# Mutations in a minibinder against a LacI/GalR-like sensor domain

A glutamate stood out among the arginines of this binding site, on a strand of the target, a transcriptional regulator LacI/GalR-like sensor domain-containing protein. A 92-residue minibinder lay against that strand.

Target sequence: MDDVAGGALAVRHLVDAGHRSLAYVSGPPGLNQVRDRRTGALNALAEAGLGPDSLRELPTERLDVAAGRDAGARLLGLADRPTAVFCANDLLALGVLQALYAAGVGVPDDLAIVGYDDIEFAAAAAVPLTSVRQPAVTMGALAAELLLEETESEGTGTPHEHRRVVLSPELVVRRSSLPAR

Starting binder: SPEDILSLLIRVRRSEEDPSLYDVNMVYRYRDGSVIRSEVELTLEEIKRVLRRRGEDLAKIKEIRIEAINGKPEDLEIVRELERFVEELRNQ

Predicted structure:
Amino acid sequence: MDDVAGGALAVRHLVDAGHRSLAYVSGPPGLNQVRDRRTGALNALAEAGLGPDSLRELPTERLDVAAGRDAGARLLGLADRPTAVFCANDLLALGVLQALYAAGVGVPDDLAIVGYDDIEFAAAAAVPLTSVRQPAVTMGALAAELLLEETESEGTGTPHEHRRVVLSPELVVRRSSLPAR
Amino acid sequence: SPEDILSLLIRVRRSEEDPSLYDVNMVYRYRDGSVIRSEVELTLEEIKRVLRRRGEDLAKIKEIRIEAINGKPEDLEIVRELERFVEELRNQ
């Protein structure tokens, strides 16, 4: 999993949508995936000429919905509140969405949300959730295709080269991060 | 960056639940191999707004395709309207 690329993809989308002040609901900072997604987020901001102070970090102890609700309440309490939030996973994002809904804060109109993982419930959320998708099905199809190529190469006498395949994550854009205007 | 978009595929159909809305899938494929896809319900004006925000980038994309998801006659009319709109944006 290239979590640096995934974090960059999520935040690049938010910056392209016009957001300049973002929050990152990170989960536990000791987790490699959380740190890599943070690195990706900062890289995307730097590409747009934005510094690290454009990203307000809100760590949580867990990556679950309850932690997301708590982080959402903390986000709502910030002075100069960010206009968008990137959550380290979809469970955190669902919790943030619940907190915003309870407070009457519109998504995406008042605050855009992007999650990570593209879990089954991302599409079914009350506001369908933009999320980073793993290409698990694509990896299976690619593995089968590489096996067929290896067989054909042996038949032609062409030397088989070892392939290193790196699959990029995808961003699935839904209502939660669409530009309002 | 948006300058590196290689292709855009737009697939559309009228929503069965709300006839003022369209189910819209947009797939942007980038030179670095990244993909952004949309899975949204939008009004026709919202679709045009999304495309207009991309106006300068649309002229740079070699391949833009617009398709009806299920081929119904009313969906084909929307496809043709979006094709005209996209062509207008590309020529500005």

All structures and binding effects described here were computed, and none was measured.

The glutamate was target Glu170. The binder's third strand ran alongside it, making backbone hydrogen bonds with target Leu171 and Val173, while the binder's first helix reached target Ala17, Arg175 and Pro179. Each variant was made from, and compared with, the best design so far, called the working design.

## Design 1: R37E

R37E sent predicted binding sharply downward. Binder Arg37, on the third strand, had formed a salt bridge with target Glu170 and backbone hydrogen bonds with Leu171 and Val173, despite lying near the target's positive Arg133. The variant could not be placed reliably. Glutamate might have suited Arg133, but replacing attraction to Glu170 with repulsion probably mattered more.

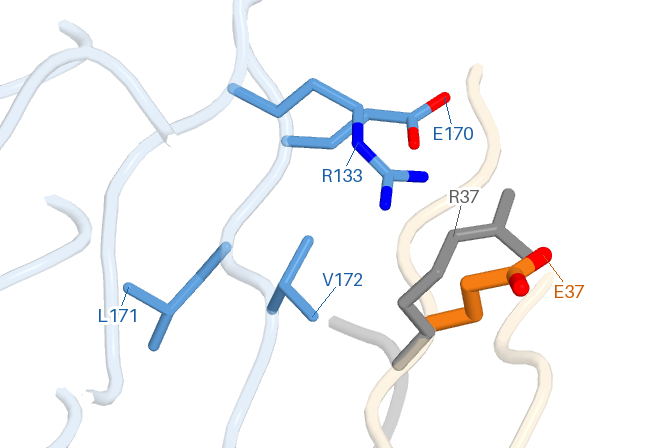
R37E laid onto the earlier pose, with the old side chain gray, the new one orange, and target Arg133, Glu170, Leu171 and Val172 blue. These views use one predicted model apiece and draw its polar contacts as dashes; the text follows the consensus of the predictions, so the two can differ.

## Design 2: V40A

Predicted binding by the V40A variant trailed far behind that of the working design. Binder Val40 had rested against target Arg174, and with alanine no dependable pose emerged. Valine's compact, branched side chain favors strands, so its shape may have supported both the contact and the backbone.

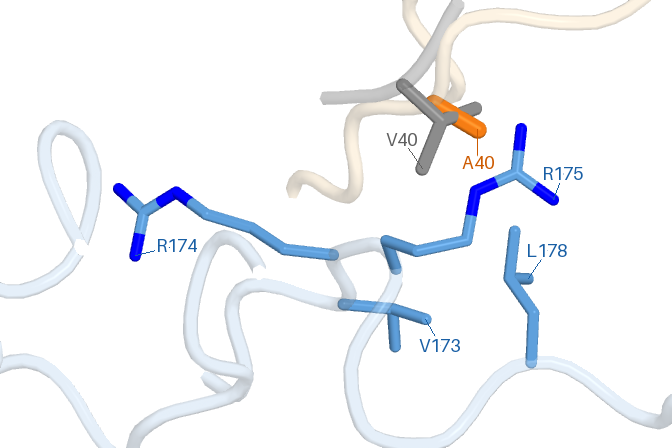
V40A laid onto the earlier pose, near target Val173, Arg174, Arg175 and Leu178.

## Design 3: E39G

When the binder carried E39G, its computed affinity fell steeply. Binder Glu39 had formed salt bridges with target Arg133 and Arg174, touched Val172 and paired with the backbone of Val173. The variant's placement was uncertain. Glycine removed the charge and packing surface, and probably loosened the strand as well.

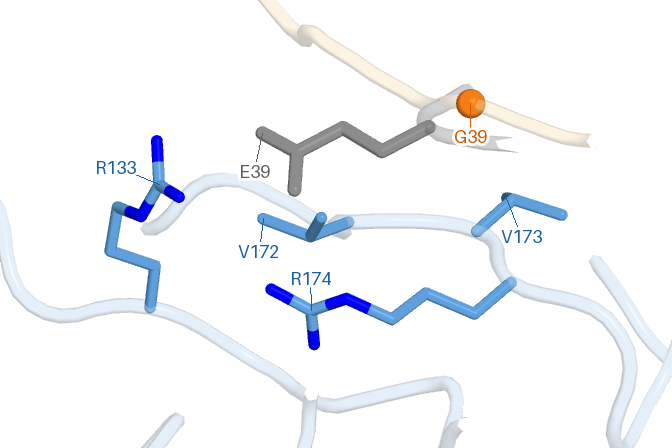
E39G laid onto the earlier pose, beside target Arg133, Val172, Val173 and Arg174.

## Design 4: E41D/E46D

Here E41D/E46D was examined, and it diminished predicted binding. Both binder glutamates had engaged target Arg175, strand residue Glu41 through a backbone hydrogen bond and helix residue Glu46 through a salt bridge. No clear pose remained. Aspartate keeps the charge but has less reach and suits strands less well, so either mutation could have been responsible.

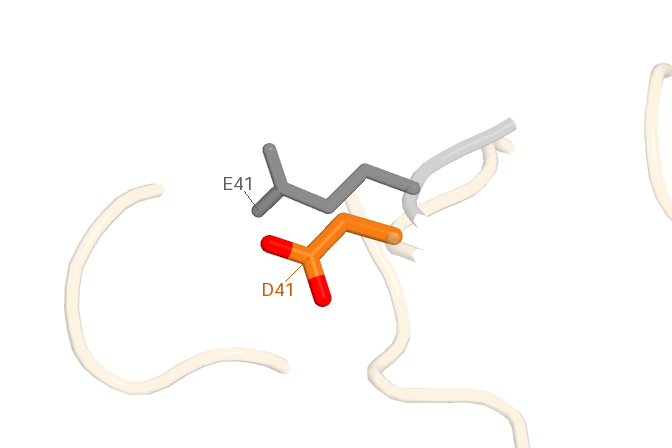
E41D, with no target residue close enough to be drawn.

## Design 5: S1G/R37Y

With S1G/R37Y, predicted binding moved downward. Binder Ser1, in the terminal loop, had made no lasting target contact, whereas Arg37 had paired with target Glu170. The variant lacked a reliable pose. Losing the salt bridge was the likelier cause, although this design alone could not separate the mutations.

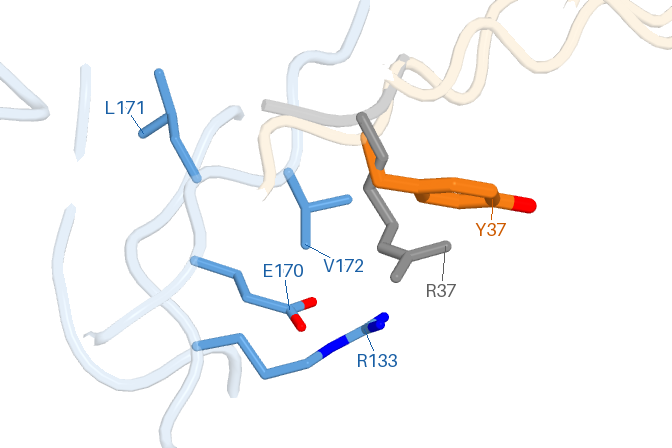
R37Y laid onto the earlier pose, near target Arg133, Glu170, Leu171 and Val172.

## Design 6: V40M

Modelled binding by the V40M variant fell far short of the working design's. Where binder Val40 had met target Arg174, methionine gave no trustworthy arrangement. It is hydrophobic too, but longer, unbranched and more flexible, which suggested that hydrophobicity alone was insufficient here.

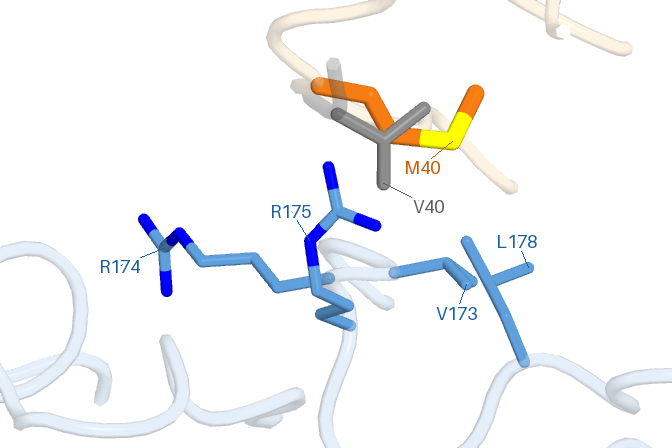
V40M beside target Val173, Arg174, Arg175 and Leu178.

## Design 7: S34N

With S34N in the binder, expected affinity held about steady. Binder Ser34, early in the third strand, had only grazed target Leu9 and Ser168. Asparagine settled against Leu9, and binder Arg49 gained a hydrogen bond to the backbone of target Ala180. These added contacts brought no evident benefit, and the working design kept serine.

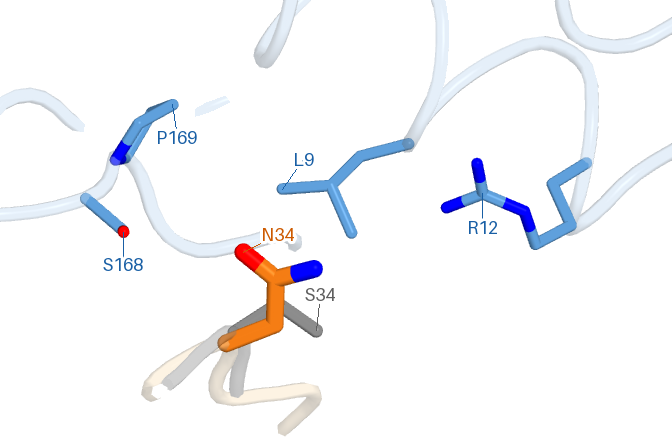
S34N near target Leu9, Arg12, Ser168 and Pro169.

## Design 8: S38D

This design tested S38D, which weakened predicted binding. Binder Ser38 had lightly touched target Val173, and the aspartate variant had no secure placement. A charge beside that hydrophobic side chain may have been costly to shield from water, and aspartate is also a poor strand former.

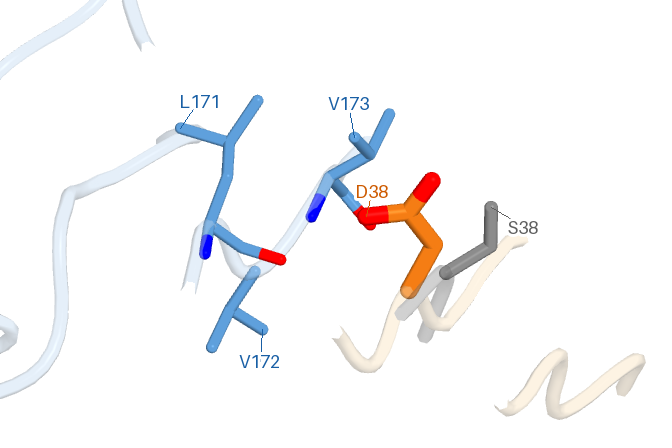
S38D laid onto the earlier pose, alongside target Leu171, Val172 and Val173.

## Design 9: R37Y

For R37Y alone, the direction of predicted binding was downward. Tyrosine could not reproduce the salt bridge from binder Arg37 to target Glu170, and the pose was again uncertain. This mutation was therefore enough to cause a loss without S1G.

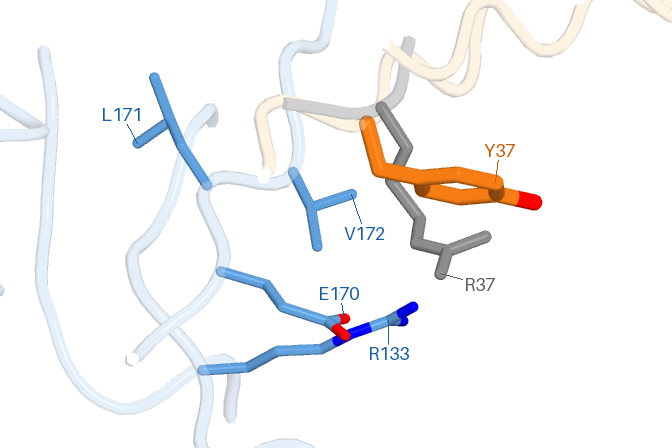
R37Y beside target Arg133, Glu170, Leu171 and Val172.

## Design 10: V40Q

Computed binding by the V40Q variant trailed that of the working design. Polar glutamine replaced the binder valine that had leaned on target Arg174, leaving no convincing pose. Like alanine and methionine, it lacks valine's branching near the backbone. The contacts did not explain why it cost less than they did.

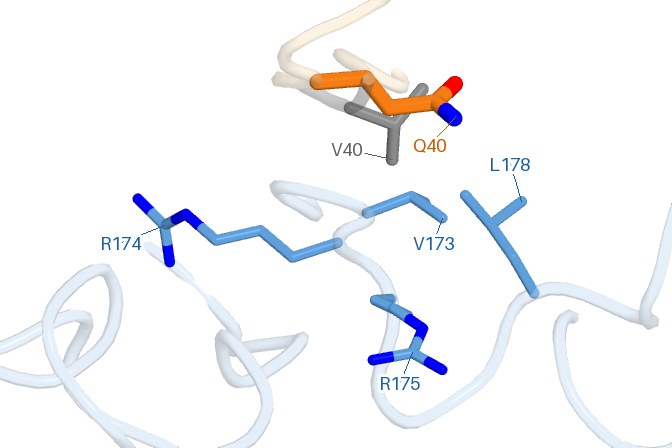
V40Q near target Val173, Arg174, Arg175 and Leu178.

## Design 11: R37L

When the binder carried R37L, its predicted affinity fell. Leucine offered no charge to replace that of binder Arg37 opposite target Glu170, and the complex was poorly defined. Both neutral replacements cost less than glutamate, consistent with a position that preferred positive charge and particularly disfavored negative charge.

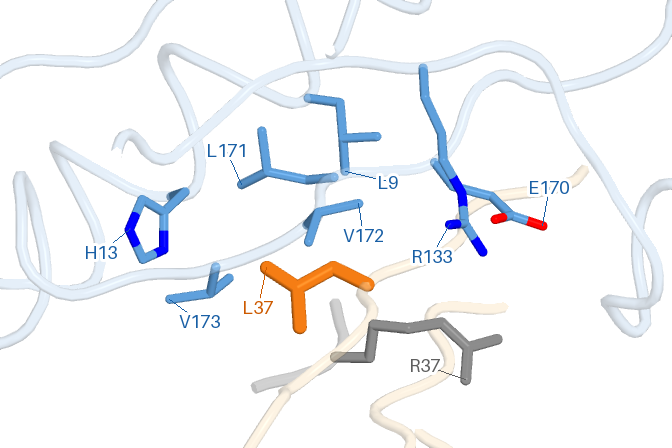
R37L among target Leu9, His13, Arg133 and Glu170 through Val173.

## Design 12: E39R

Here E39R was examined, and it greatly diminished modelled binding. Binder Glu39 had paired with target Arg133 and Arg174, so arginine presumably turned attraction into repulsion. No reliable pose was found. Binder positions 37 and 39, neighbors on one face of the strand, thus appeared to need opposite charges.

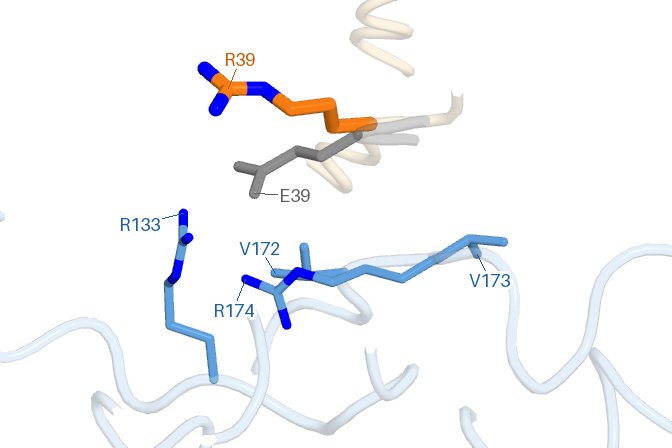
E39R laid onto the earlier pose, near target Arg133, Val172, Val173 and Arg174.

## Design 13: R53L

R53L drove predicted binding steeply downward. From the first helix, binder Arg53 had hydrogen-bonded to the backbone of target Ala17 and lain against Pro179. The leucine variant could not be positioned with confidence. Its shorter side chain cannot donate a hydrogen bond, so the helix probably lost an anchor.

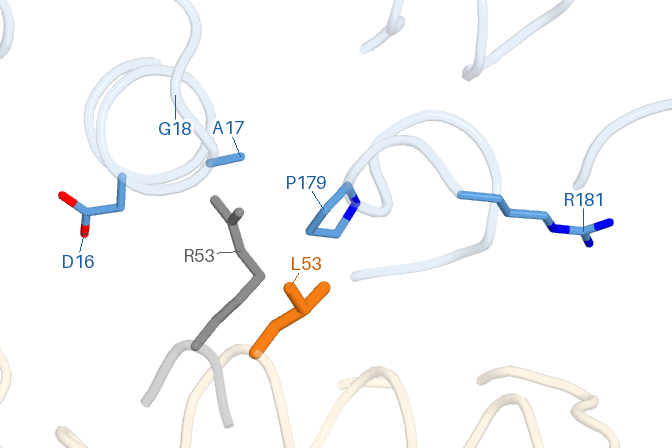
R53L near target Asp16, Ala17, Gly18, Pro179 and Arg181.

## Design 14: I36V/S38V

Predicted binding by the I36V/S38V variant surpassed that of the working design, and both mutations were carried forward. Binder Ile36 had contacted target Leu9 and Leu171, while Val36 kept only Leu171. Binder Val38, like the serine before it, merely brushed target Val173.

The contacts therefore did not explain the gain. Valine at 38 may have steadied the strand and suited its nonpolar neighbor better than serine or aspartate, but neither mutation was tested alone.

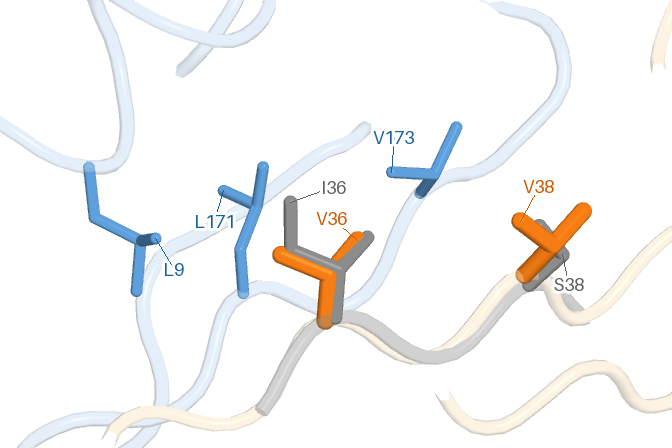
I36V/S38V beside target Leu9, Leu171 and Val173.

## Design 15: V35R

Once the binder carried V35R, its computed affinity rose, and the mutation was kept. Binder Arg35 preserved valine's packing against target Glu170 and its backbone hydrogen bond with Leu171, and added a salt bridge to Glu170. Binder Arg37 now also pressed against that glutamate. Flanking the acid with positive side chains plausibly accounted for the improvement.

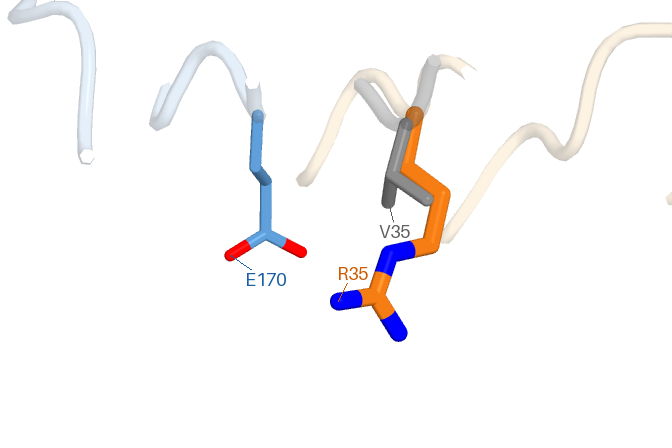
V35R next to target Glu170.

## Design 16: S34Y

This design tested S34Y, which severely reduced predicted binding. In the working design, binder Ser34 now sat against target Leu9, but tyrosine left the pose unresolved. Since asparagine had been tolerated earlier, the aromatic ring may simply have been too bulky.

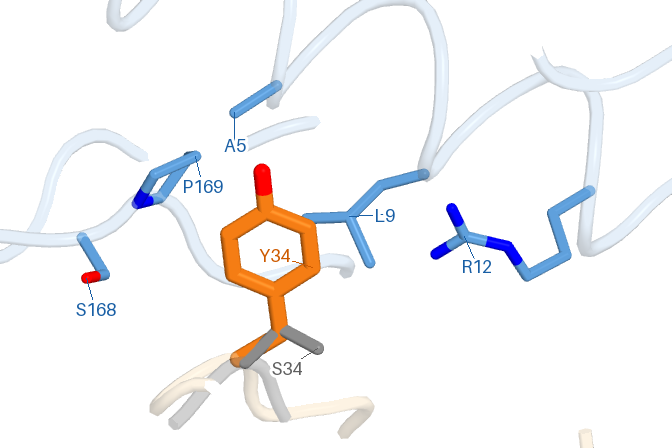
S34Y among target Ala5, Leu9, Arg12, Ser168 and Pro169.

## Design 17: G33S

With G33S, predicted binding turned sharply downward. Binder Gly33, at the start of the third strand, had only skimmed target Ser168, and the serine variant had no dependable placement. So faint a contact explained little. Glycine may instead have allowed a backbone conformation that serine adopts less readily.

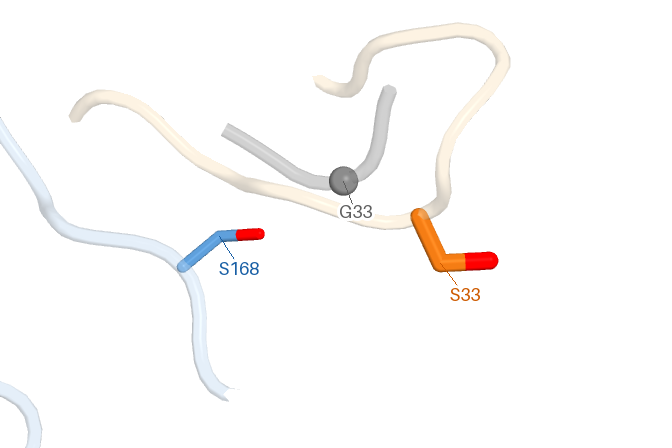
G33S laid onto the earlier pose, near target Ser168.

## Design 18: E3H

Modelled binding by the E3H variant exceeded that of the working design, and the mutation was retained. Binder Glu3, in the terminal loop, had made no persistent target contact. Histidine hydrogen-bonded to target Glu47 and packed against it, probably suiting that helix residue better than another acid could. Binder Arg35 also gained a backbone hydrogen bond with target Pro169, and binder Arg49 bonded to the backbone of target Ala180.

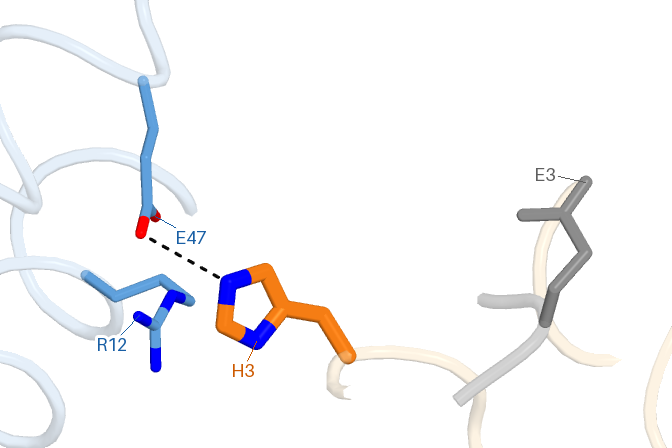
E3H near target Arg12 and Glu47, with the old binder laid onto the new pose.

## The final design: E3H/V35R/I36V/S38V

The best design overall carried E3H/V35R/I36V/S38V. Its predicted binding was far better than the starting binder's, and its interface was modelled with confidence.

Final binder: SPHDILSLLIRVRRSEEDPSLYDVNMVYRYRDGSRVRVEVELTLEEIKRVLRRRGEDLAKIKEIRIEAINGKPEDLEIVRELERFVEELRNQ

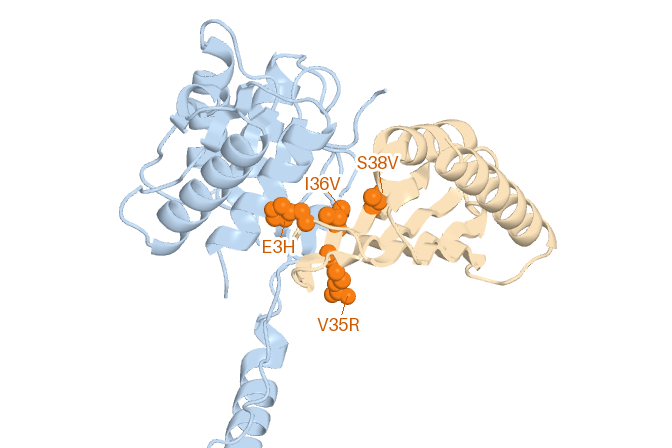
The whole final complex, with the target pale blue, the binder pale orange and side chains that differ from the start as orange spheres.

## What this target wanted from a binder

The predictions favored a binder strand paired with the backbone of target Pro169, Leu171 and Val173. Along it, they favored arginines at binder positions 35 and 37 around target Glu170, and glutamate at 39, although its initial salt bridges were not evident in the final complex. Valine was preferred at 40, where it finally rested on target Leu178, and valines at 36 and 38 were favored as a pair.

Beyond the strand, the predictions favored binder His3 against target Glu47 and binder Arg53 against target Ala17 and Pro179. Binder Glu41 and Glu46, both engaging target Arg175, fared better than a pair of aspartates.

They disfavored removing or reversing the charge at binder positions 37 and 39, aspartate at 38, leucine at 53, and alanine, methionine or glutamine at 40. Where the strand began, they favored keeping glycine at 33 and a small side chain at 34.